Side-chain changes in a nanobody directed at a clostridial replication initiator domain

The target is a replication initiator A N-terminal domain-containing protein from Clostridia, and the sequence used may represent only one domain of it.

Target sequence: MKTNYFYGTQAEQFSFIRIPKELVVGEAFSSLSIQAKILYGMLLDRMGMSYKNKWMDEENKVYIVYSLDEIQSDMNVSKHKAVDCLAELEDVGLIVKKKRGKGLPNQIYVKNFAKTQVASASV

Starting nanobody (VHH) sequence: QVQLQESGGGLVEAGGSLRLSCLGSGLTSSIDAMGWFRQAPGKEREFVASITVSSGGTNYADSVKGRFTISRDNAKNTVYLQMSSLKPEDTAVYYCAGLLYSGRPVWGQGTQVTVSS

The predicted pose of the binder on its target:
Amino acid sequence: MKTNYFYGTQAEQFSFIRIPKELVVGEAFSSLSIQAKILYGMLLDRMGMSYKNKWMDEENKVYIVYSLDEIQSDMNVSKHKAVDCLAELEDVGLIVKKKRGKGLPNQIYVKNFAKTQVASASV
Amino acid sequence: QVQLQESGGGLVEAGGSLRLSCLGSGLTSSIDAMGWFRQAPGKEREFVASITVSSGGTNYADSVKGRFTISRDNAKNTVYLQMSSLKPEDTAVYYCAGLLYSGRPVWGQGTQVTVSS
Repeated sequence: MKTNYFYGTQAEQFSFIRIPKELVVGEAFSSLSIQAKILYGMLLDRMGMSYKNKWMDEENKVYIVYSLDEIQSDMNVSKHKAVDCLAELEDVGLIVKKKRGKGLPNQIYVKNFAKTQVASASV
Repeated sequence: QVQLQESGGGLVEAGGSLRLSCLGSGLTSSIDAMGWFRQAPGKEREFVASITVSSGGTNYADSVKGRFTISRDNAKNTVYLQMSSLKPEDTAVYYCAGLLYSGRPVWGQGTQVTVSS
């Protein structure tokens, strides 16, 4: 691979995966592996790919689909690691998986943890 | 690889009806859901209707409930949007969309629907 310096007036445009800062620096999520934190950012990005065009279930809940094969490919991790990262996120309540059987991929509901901020402020 | 092609758009009077079709080709067995989205000039693209391939379950935007019906013909790999009681507010480019098992969307090129008063 060949790399170059940034020059003068060059504007660099990267694609970014955005990970909520509280997920990284907050004590509430210190038990999550770095890979699980990255996966959460990738799940948010998929919600953003549905972004203003959200897929919804029959109760109007926004969901995504993200297969284990695609997670392995996107993150360059083993199947075992992809499964573990999803389990970590589910254990702390950051996702809910809806199993459908028959080899269909799970529907994944990404949970908003910002509501904890409002509840904490009521002390 | 999946391709989607819309057809059936056009000009129609208010209160009229129109049927949109979306033909899927390529690796269509990888599609988990199909649906319709629309975009009016200067507005964001919005959800209209969807159908889950495995269950046949449907969902509709509140603005079209009771007026639009989504259906699917498995034998033809085709999804339809039957639009009735059309209003000028329904004027938009209508896009067929597919949600792949990978979770990635696929989009058609769009078909114009214009509802005149």

Residues are numbered sequentially along each chain, not by an antibody scheme. The site on the target spans helical residues such as Arg46, Met49, Asn53 and Glu70, a loop region that includes Trp55, Asp57, Tyr63, Val65 and Ser67, and another loop bearing Arg100, Leu104 and Pro105. All structures and effects described here come from computation, and none has been measured in an experiment. Each candidate makes one change to the best design so far and is compared with it.

Candidate 1. S102A, in CDR3, is predicted to diminish binding. The binder's Ser102 packs against target Glu70, and its backbone hydrogen-bonds to target Arg46. With alanine, the complex cannot be modelled reliably. Alanine keeps the backbone groups, so the hydroxyl may matter in this charged setting.

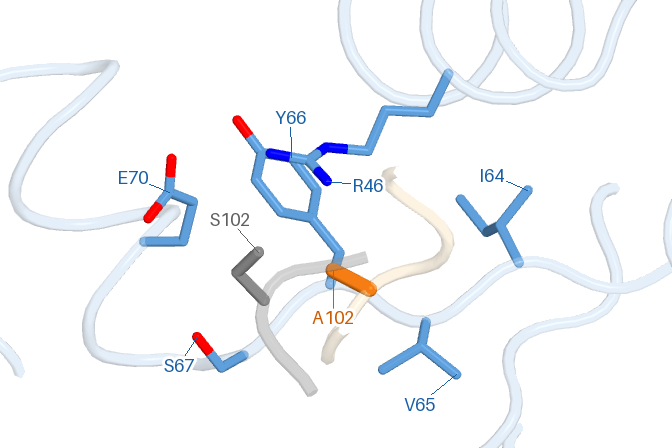
S102A overlaid on the earlier pose near target Arg46 and Glu70, with the old side chain gray, the new one orange and target residues blue. In every panel, a dashed line is a polar contact in that particular model; the text follows the consensus of the predictions, so the two can differ.

Candidate 2. With T28I, in CDR1, predicted binding is reduced. The binder's Thr28 has no consistent contact with the target, yet the variant yields no dependable pose. The contacts do not explain this result.

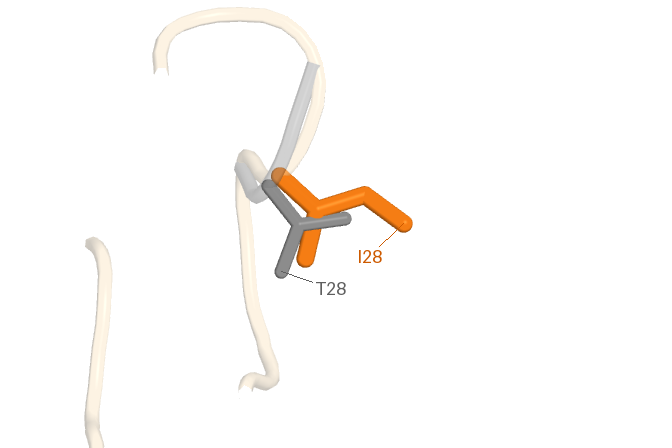
T28I overlaid on the earlier pose, with no target residue close enough to draw.

Candidate 3. The CDR3 change Y101T is predicted to diminish binding. The binder's Tyr101 rests on target Leu104 and Pro105, and the variant's placement is uncertain. A short, branched threonine probably cannot cover this nonpolar patch as an aromatic ring does.

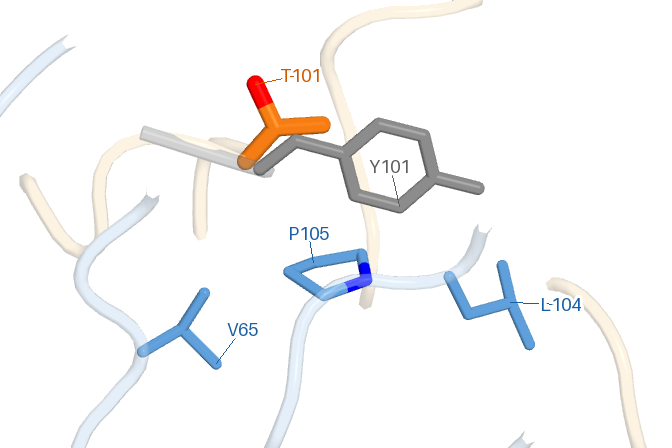
Y101T overlaid on the earlier pose, with target Val65, Leu104 and Pro105.

Candidate 4. G103F, also in CDR3, reduces predicted binding. The binder's Gly103 hydrogen-bonds through its backbone to target Arg46, and no reliable complex emerges with phenylalanine. Where the main chain approaches the target so closely, there may be no room for a ring.

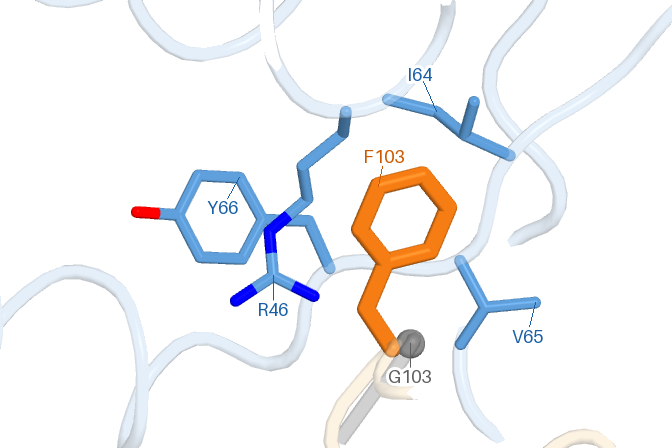
G103F overlaid on the earlier pose, with target Arg46, Ile64, Val65 and Tyr66.

Candidate 5. After G35L, in CDR1, predicted binding is reduced. The binder's Gly35 only grazes target Trp55, and the leucine variant has no well-defined pose. The absence of a side chain may be what leaves space for the tryptophan.

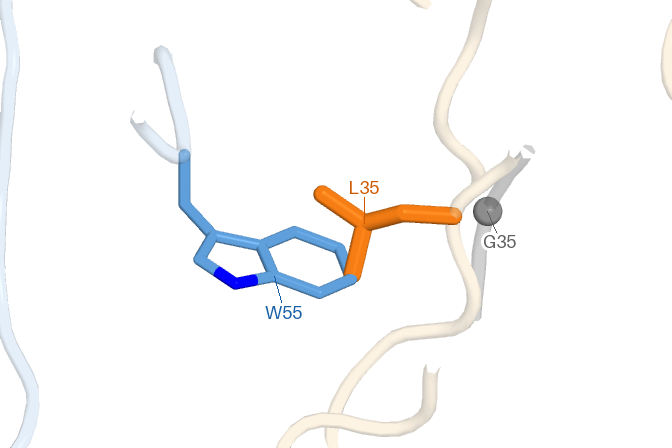
G35L overlaid on the earlier pose, with target Trp55.

Candidate 6. L99A, in CDR3, is predicted to diminish binding. The binder's Leu99 packs against the rings of target Trp55 and Tyr63, whereas the alanine variant cannot be placed with confidence. Shortening the side chain probably leaves a gap in this hydrophobic cluster.

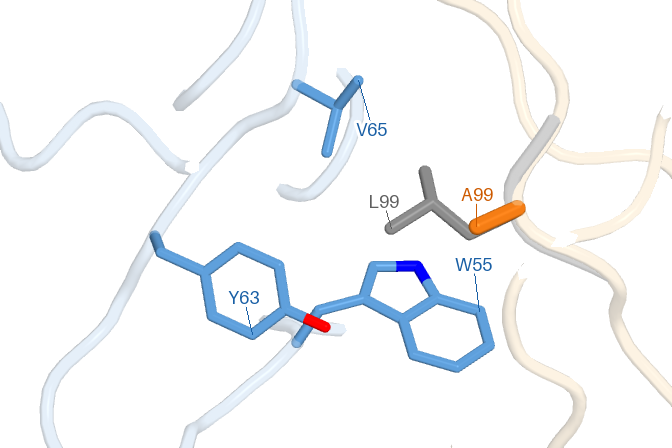
L99A overlaid on the earlier pose, with target Trp55, Tyr63 and Val65.

Candidate 7. The CDR2 change S50K lowers predicted binding. The binder's Ser50 lies against target Trp55, and lysine gives no trustworthy pose. A long, charged side chain may crowd the ring, and the nearby target Lys54 could repel it.

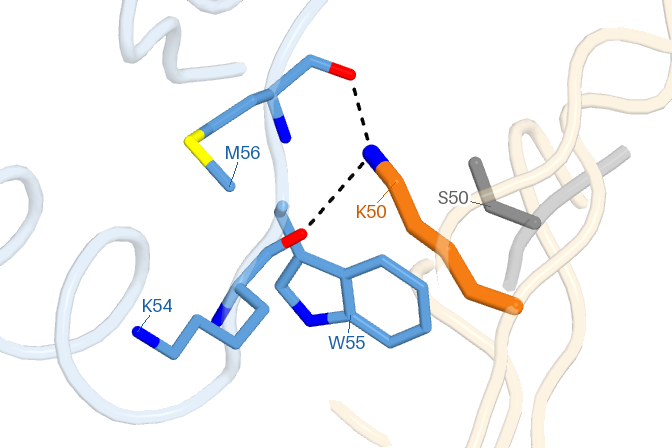
S50K with target Lys54, Trp55 and Met56.

Candidate 8. With Y101D, predicted binding is reduced. The tyrosine that covers target Leu104 and Pro105 is gone, and the binding mode becomes uncertain. Aspartate, like threonine, presumably offers too little nonpolar surface, and its charge would be costly to bury.

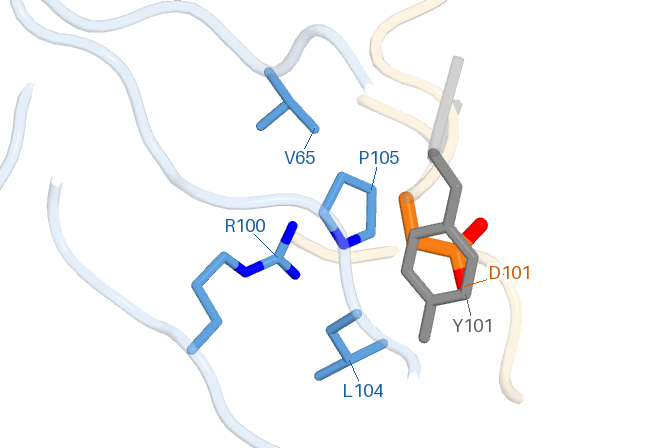
Y101D with target Val65, Arg100, Leu104 and Pro105.

Candidate 9. P105T, in CDR3, is predicted to boost binding. The binder's Pro105 makes only glancing contact with target Met49, whereas threonine hydrogen-bonds to target Asn53 and Trp55 and packs on the latter. Elsewhere, the binder's Phe47 gains packing on target Lys54, its Gly103 forms a backbone-to-backbone hydrogen bond with target Val65, and its Phe37 loses contact with Trp55. Threonine supplies a hydroxyl and a backbone NH, both absent from proline, and may also let the loop settle differently. The change is carried forward.

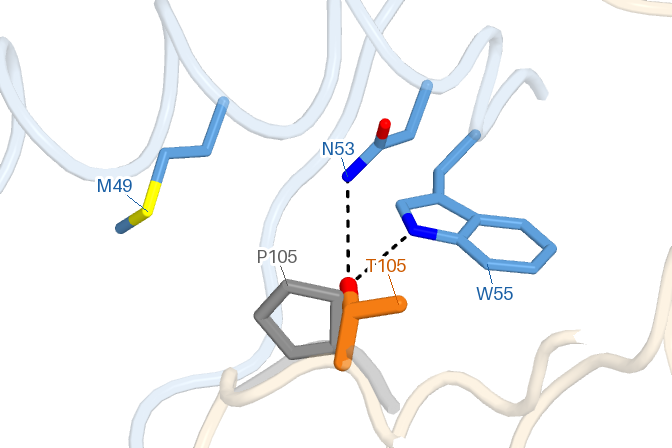
P105T with target Met49, Asn53 and Trp55.

Candidate 10. G57S, in CDR2, leaves predicted binding essentially unchanged. The binder's Gly57 brushes target Glu58, while serine packs against it, and the binder's Ser50 picks up packing on target Trp55. These light contacts appear to add little, and the change is not kept.

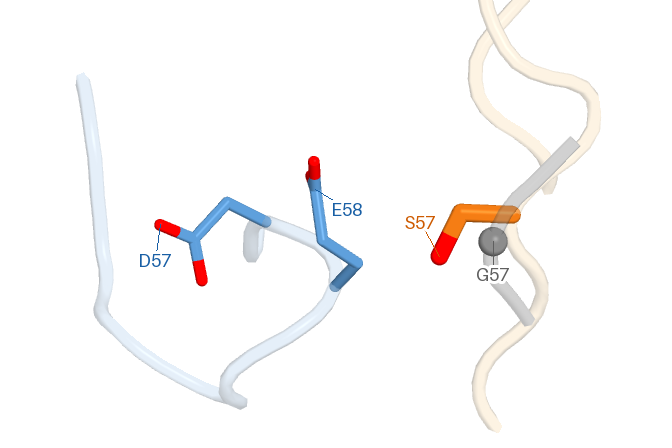
G57S with target Asp57 and Glu58.

Candidate 11. Y101T, now made alongside P105T, is predicted to diminish binding sharply. In the best design so far, the binder's Tyr101 packs on target Pro105, and threonine again leaves the pose unresolved. The new hydrogen bonds elsewhere in CDR3 apparently cannot make up for losing the ring.

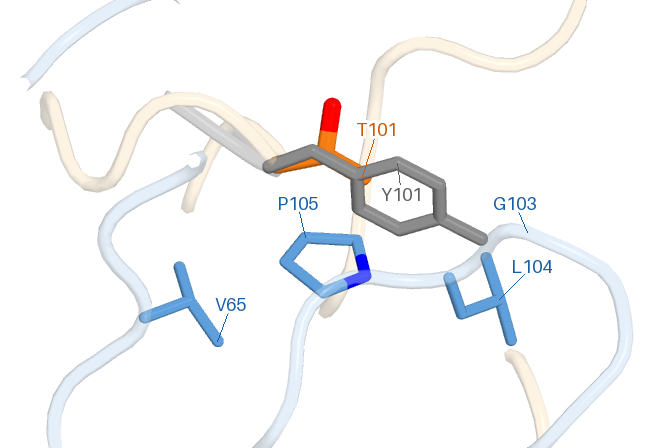
Y101T with target Val65, Gly103, Leu104 and Pro105.

Candidate 12. When T28I is added to the design carrying P105T, predicted binding is improved. Neither threonine nor isoleucine holds a steady contact with the target, so the interface offers no explanation. The opposite result in candidate 2 suggests that the effect depends on the rest of the binder. The change is kept with P105T.

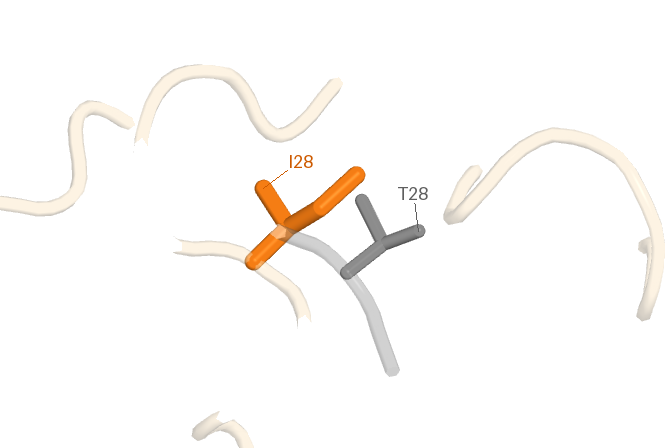
T28I, with no target residue near enough to be shown.

Candidate 13. G35V greatly reduces predicted binding. The binder's Gly35 still lies at the edge of target Trp55, and valine yields no credible complex. Since both valine and leucine are unfavorable, the space beside the ring seems too tight even for a modest hydrophobic group.

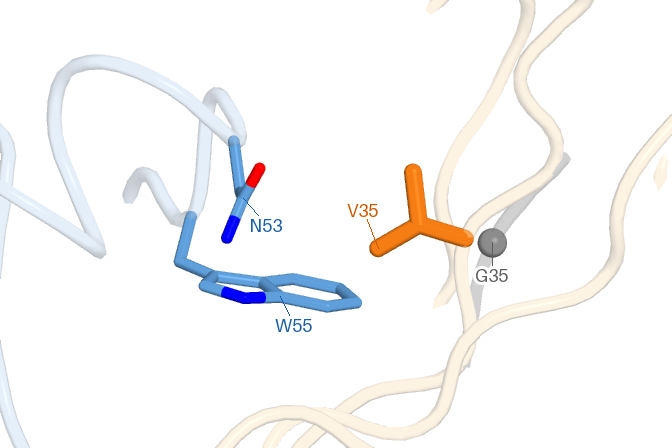
G35V overlaid on the earlier pose, with target Asn53 and Trp55.

Candidate 14. With Y101E, predicted binding is much reduced. The binder's Tyr101 now pairs its backbone with that of target Ser67, besides packing on target Pro105. The glutamate variant has no reliable pose. Its extra length over aspartate does not rescue it, which points to a need for a broad, uncharged side chain.

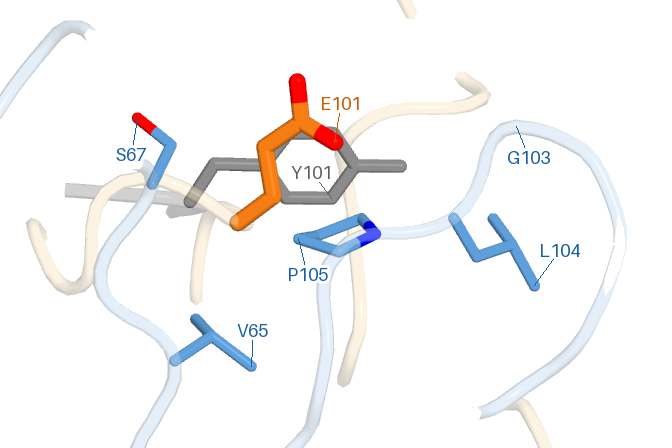
Y101E with target Val65, Ser67, Gly103, Leu104 and Pro105.

Candidate 15. G103M is predicted to diminish binding substantially. The binder's Gly103 hydrogen-bonds to the backbone of target Val65, and with methionine the model finds no convincing arrangement. A flexible side chain is thus unfavorable too, suggesting that the close approach depends on glycine's size or backbone freedom.

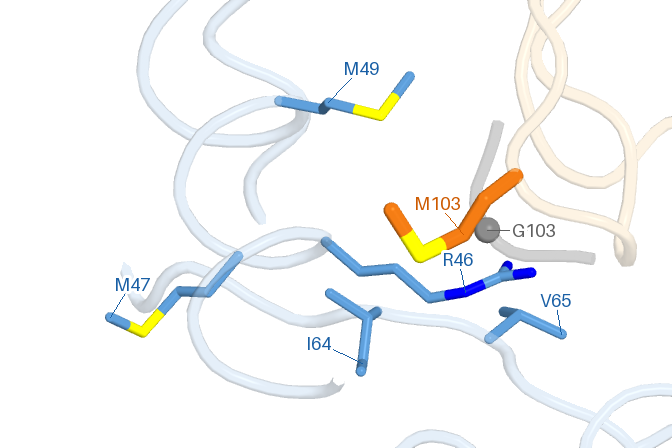
G103M with target Arg46, Met47, Met49, Ile64 and Val65.

Candidate 16. L99G causes a large drop in predicted binding. The binder's Leu99 here contacts target Trp55, Tyr63 and Val65, and the glycine variant cannot be positioned reliably. Removing the side chain probably empties this hydrophobic cluster and may also loosen CDR3.

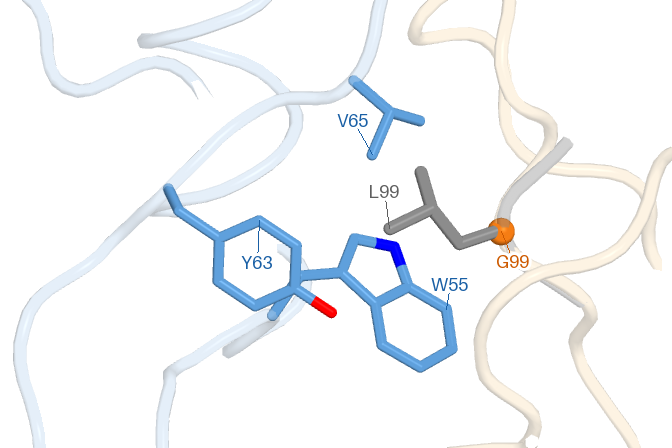
L99G overlaid on the earlier pose, with target Trp55, Tyr63 and Val65.

Candidate 17. With L99W, predicted binding is strongly reduced. Tryptophan replaces the leucine nestled among target Trp55, Tyr63 and Val65, and no dependable pose results. Taken with alanine and glycine, this implies a space that must be filled but cannot accept a bulky ring.

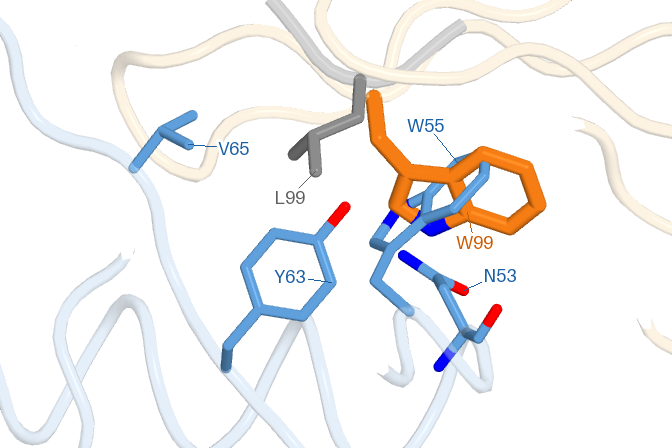
L99W overlaid on the earlier pose, with target Asn53, Trp55, Tyr63 and Val65.

Candidate 18. T52I, in CDR2, is predicted to boost binding. The binder's Thr52 only skims target Tyr63 and Arg100, whereas isoleucine packs against target Asp57. Isoleucine keeps threonine's branched shape but reaches farther, so the gain plausibly reflects a closer fit against this loop. The change is retained.

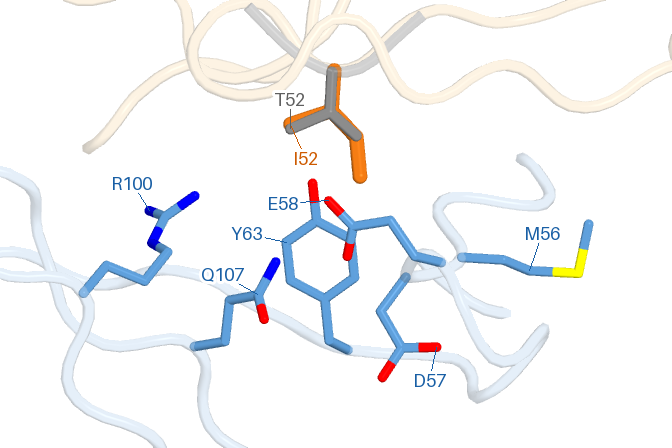
T52I with target Met56, Asp57, Glu58, Tyr63, Arg100 and Gln107.

The best design overall combines T28I, T52I and P105T. Its interface is modelled with confidence, and its predicted binding is greatly improved over that of the starting nanobody.

Final sequence: QVQLQESGGGLVEAGGSLRLSCLGSGLISSIDAMGWFRQAPGKEREFVASIIVSSGGTNYADSVKGRFTISRDNAKNTVYLQMSSLKPEDTAVYYCAGLLYSGRTVWGQGTQVTVSS

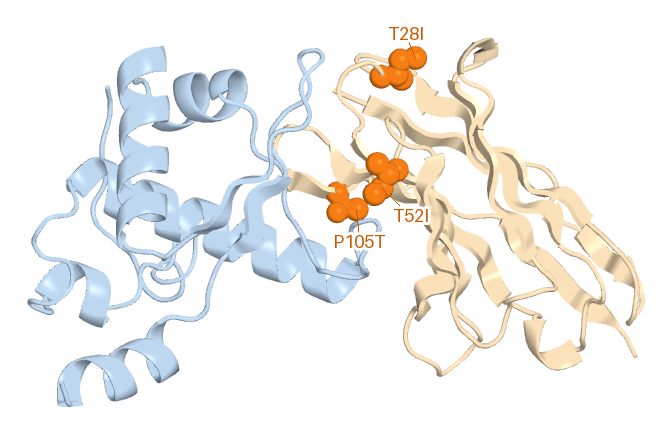
The final complex, with the target pale blue, the binder pale orange and the side chains that differ from the start as orange spheres.

The predictions favor a binder that fits closely around target Trp55, Tyr63 and Val65. This calls for a medium-sized hydrophobic side chain at binder position 99, where leucine outperforms smaller and larger residues. Small residues at binder positions 35 and 50, glycine and serine, appear to leave room for Trp55, while threonine at 105 hydrogen-bonds to it and to target Asn53.

In the rest of CDR3, the predictions favor tyrosine at 101 over target Pro105, serine at 102 beside target Glu70, and glycine at 103. Together these form backbone hydrogen bonds with target Ser67, Arg46 and Val65. In CDR2, they favor isoleucine at 52 against target Asp57. The binder's Asp32 also forms a salt bridge with target Arg100, although no candidate tests its contribution. Isoleucine at binder position 28 is favored only in the design containing P105T, for reasons the contacts do not reveal.

The modelled results argue against added bulk at binder positions 35 and 103, lysine at 50, shrinking or enlarging Leu99, exchanging Tyr101 for a small or acidic residue, and removing the hydroxyl of Ser102.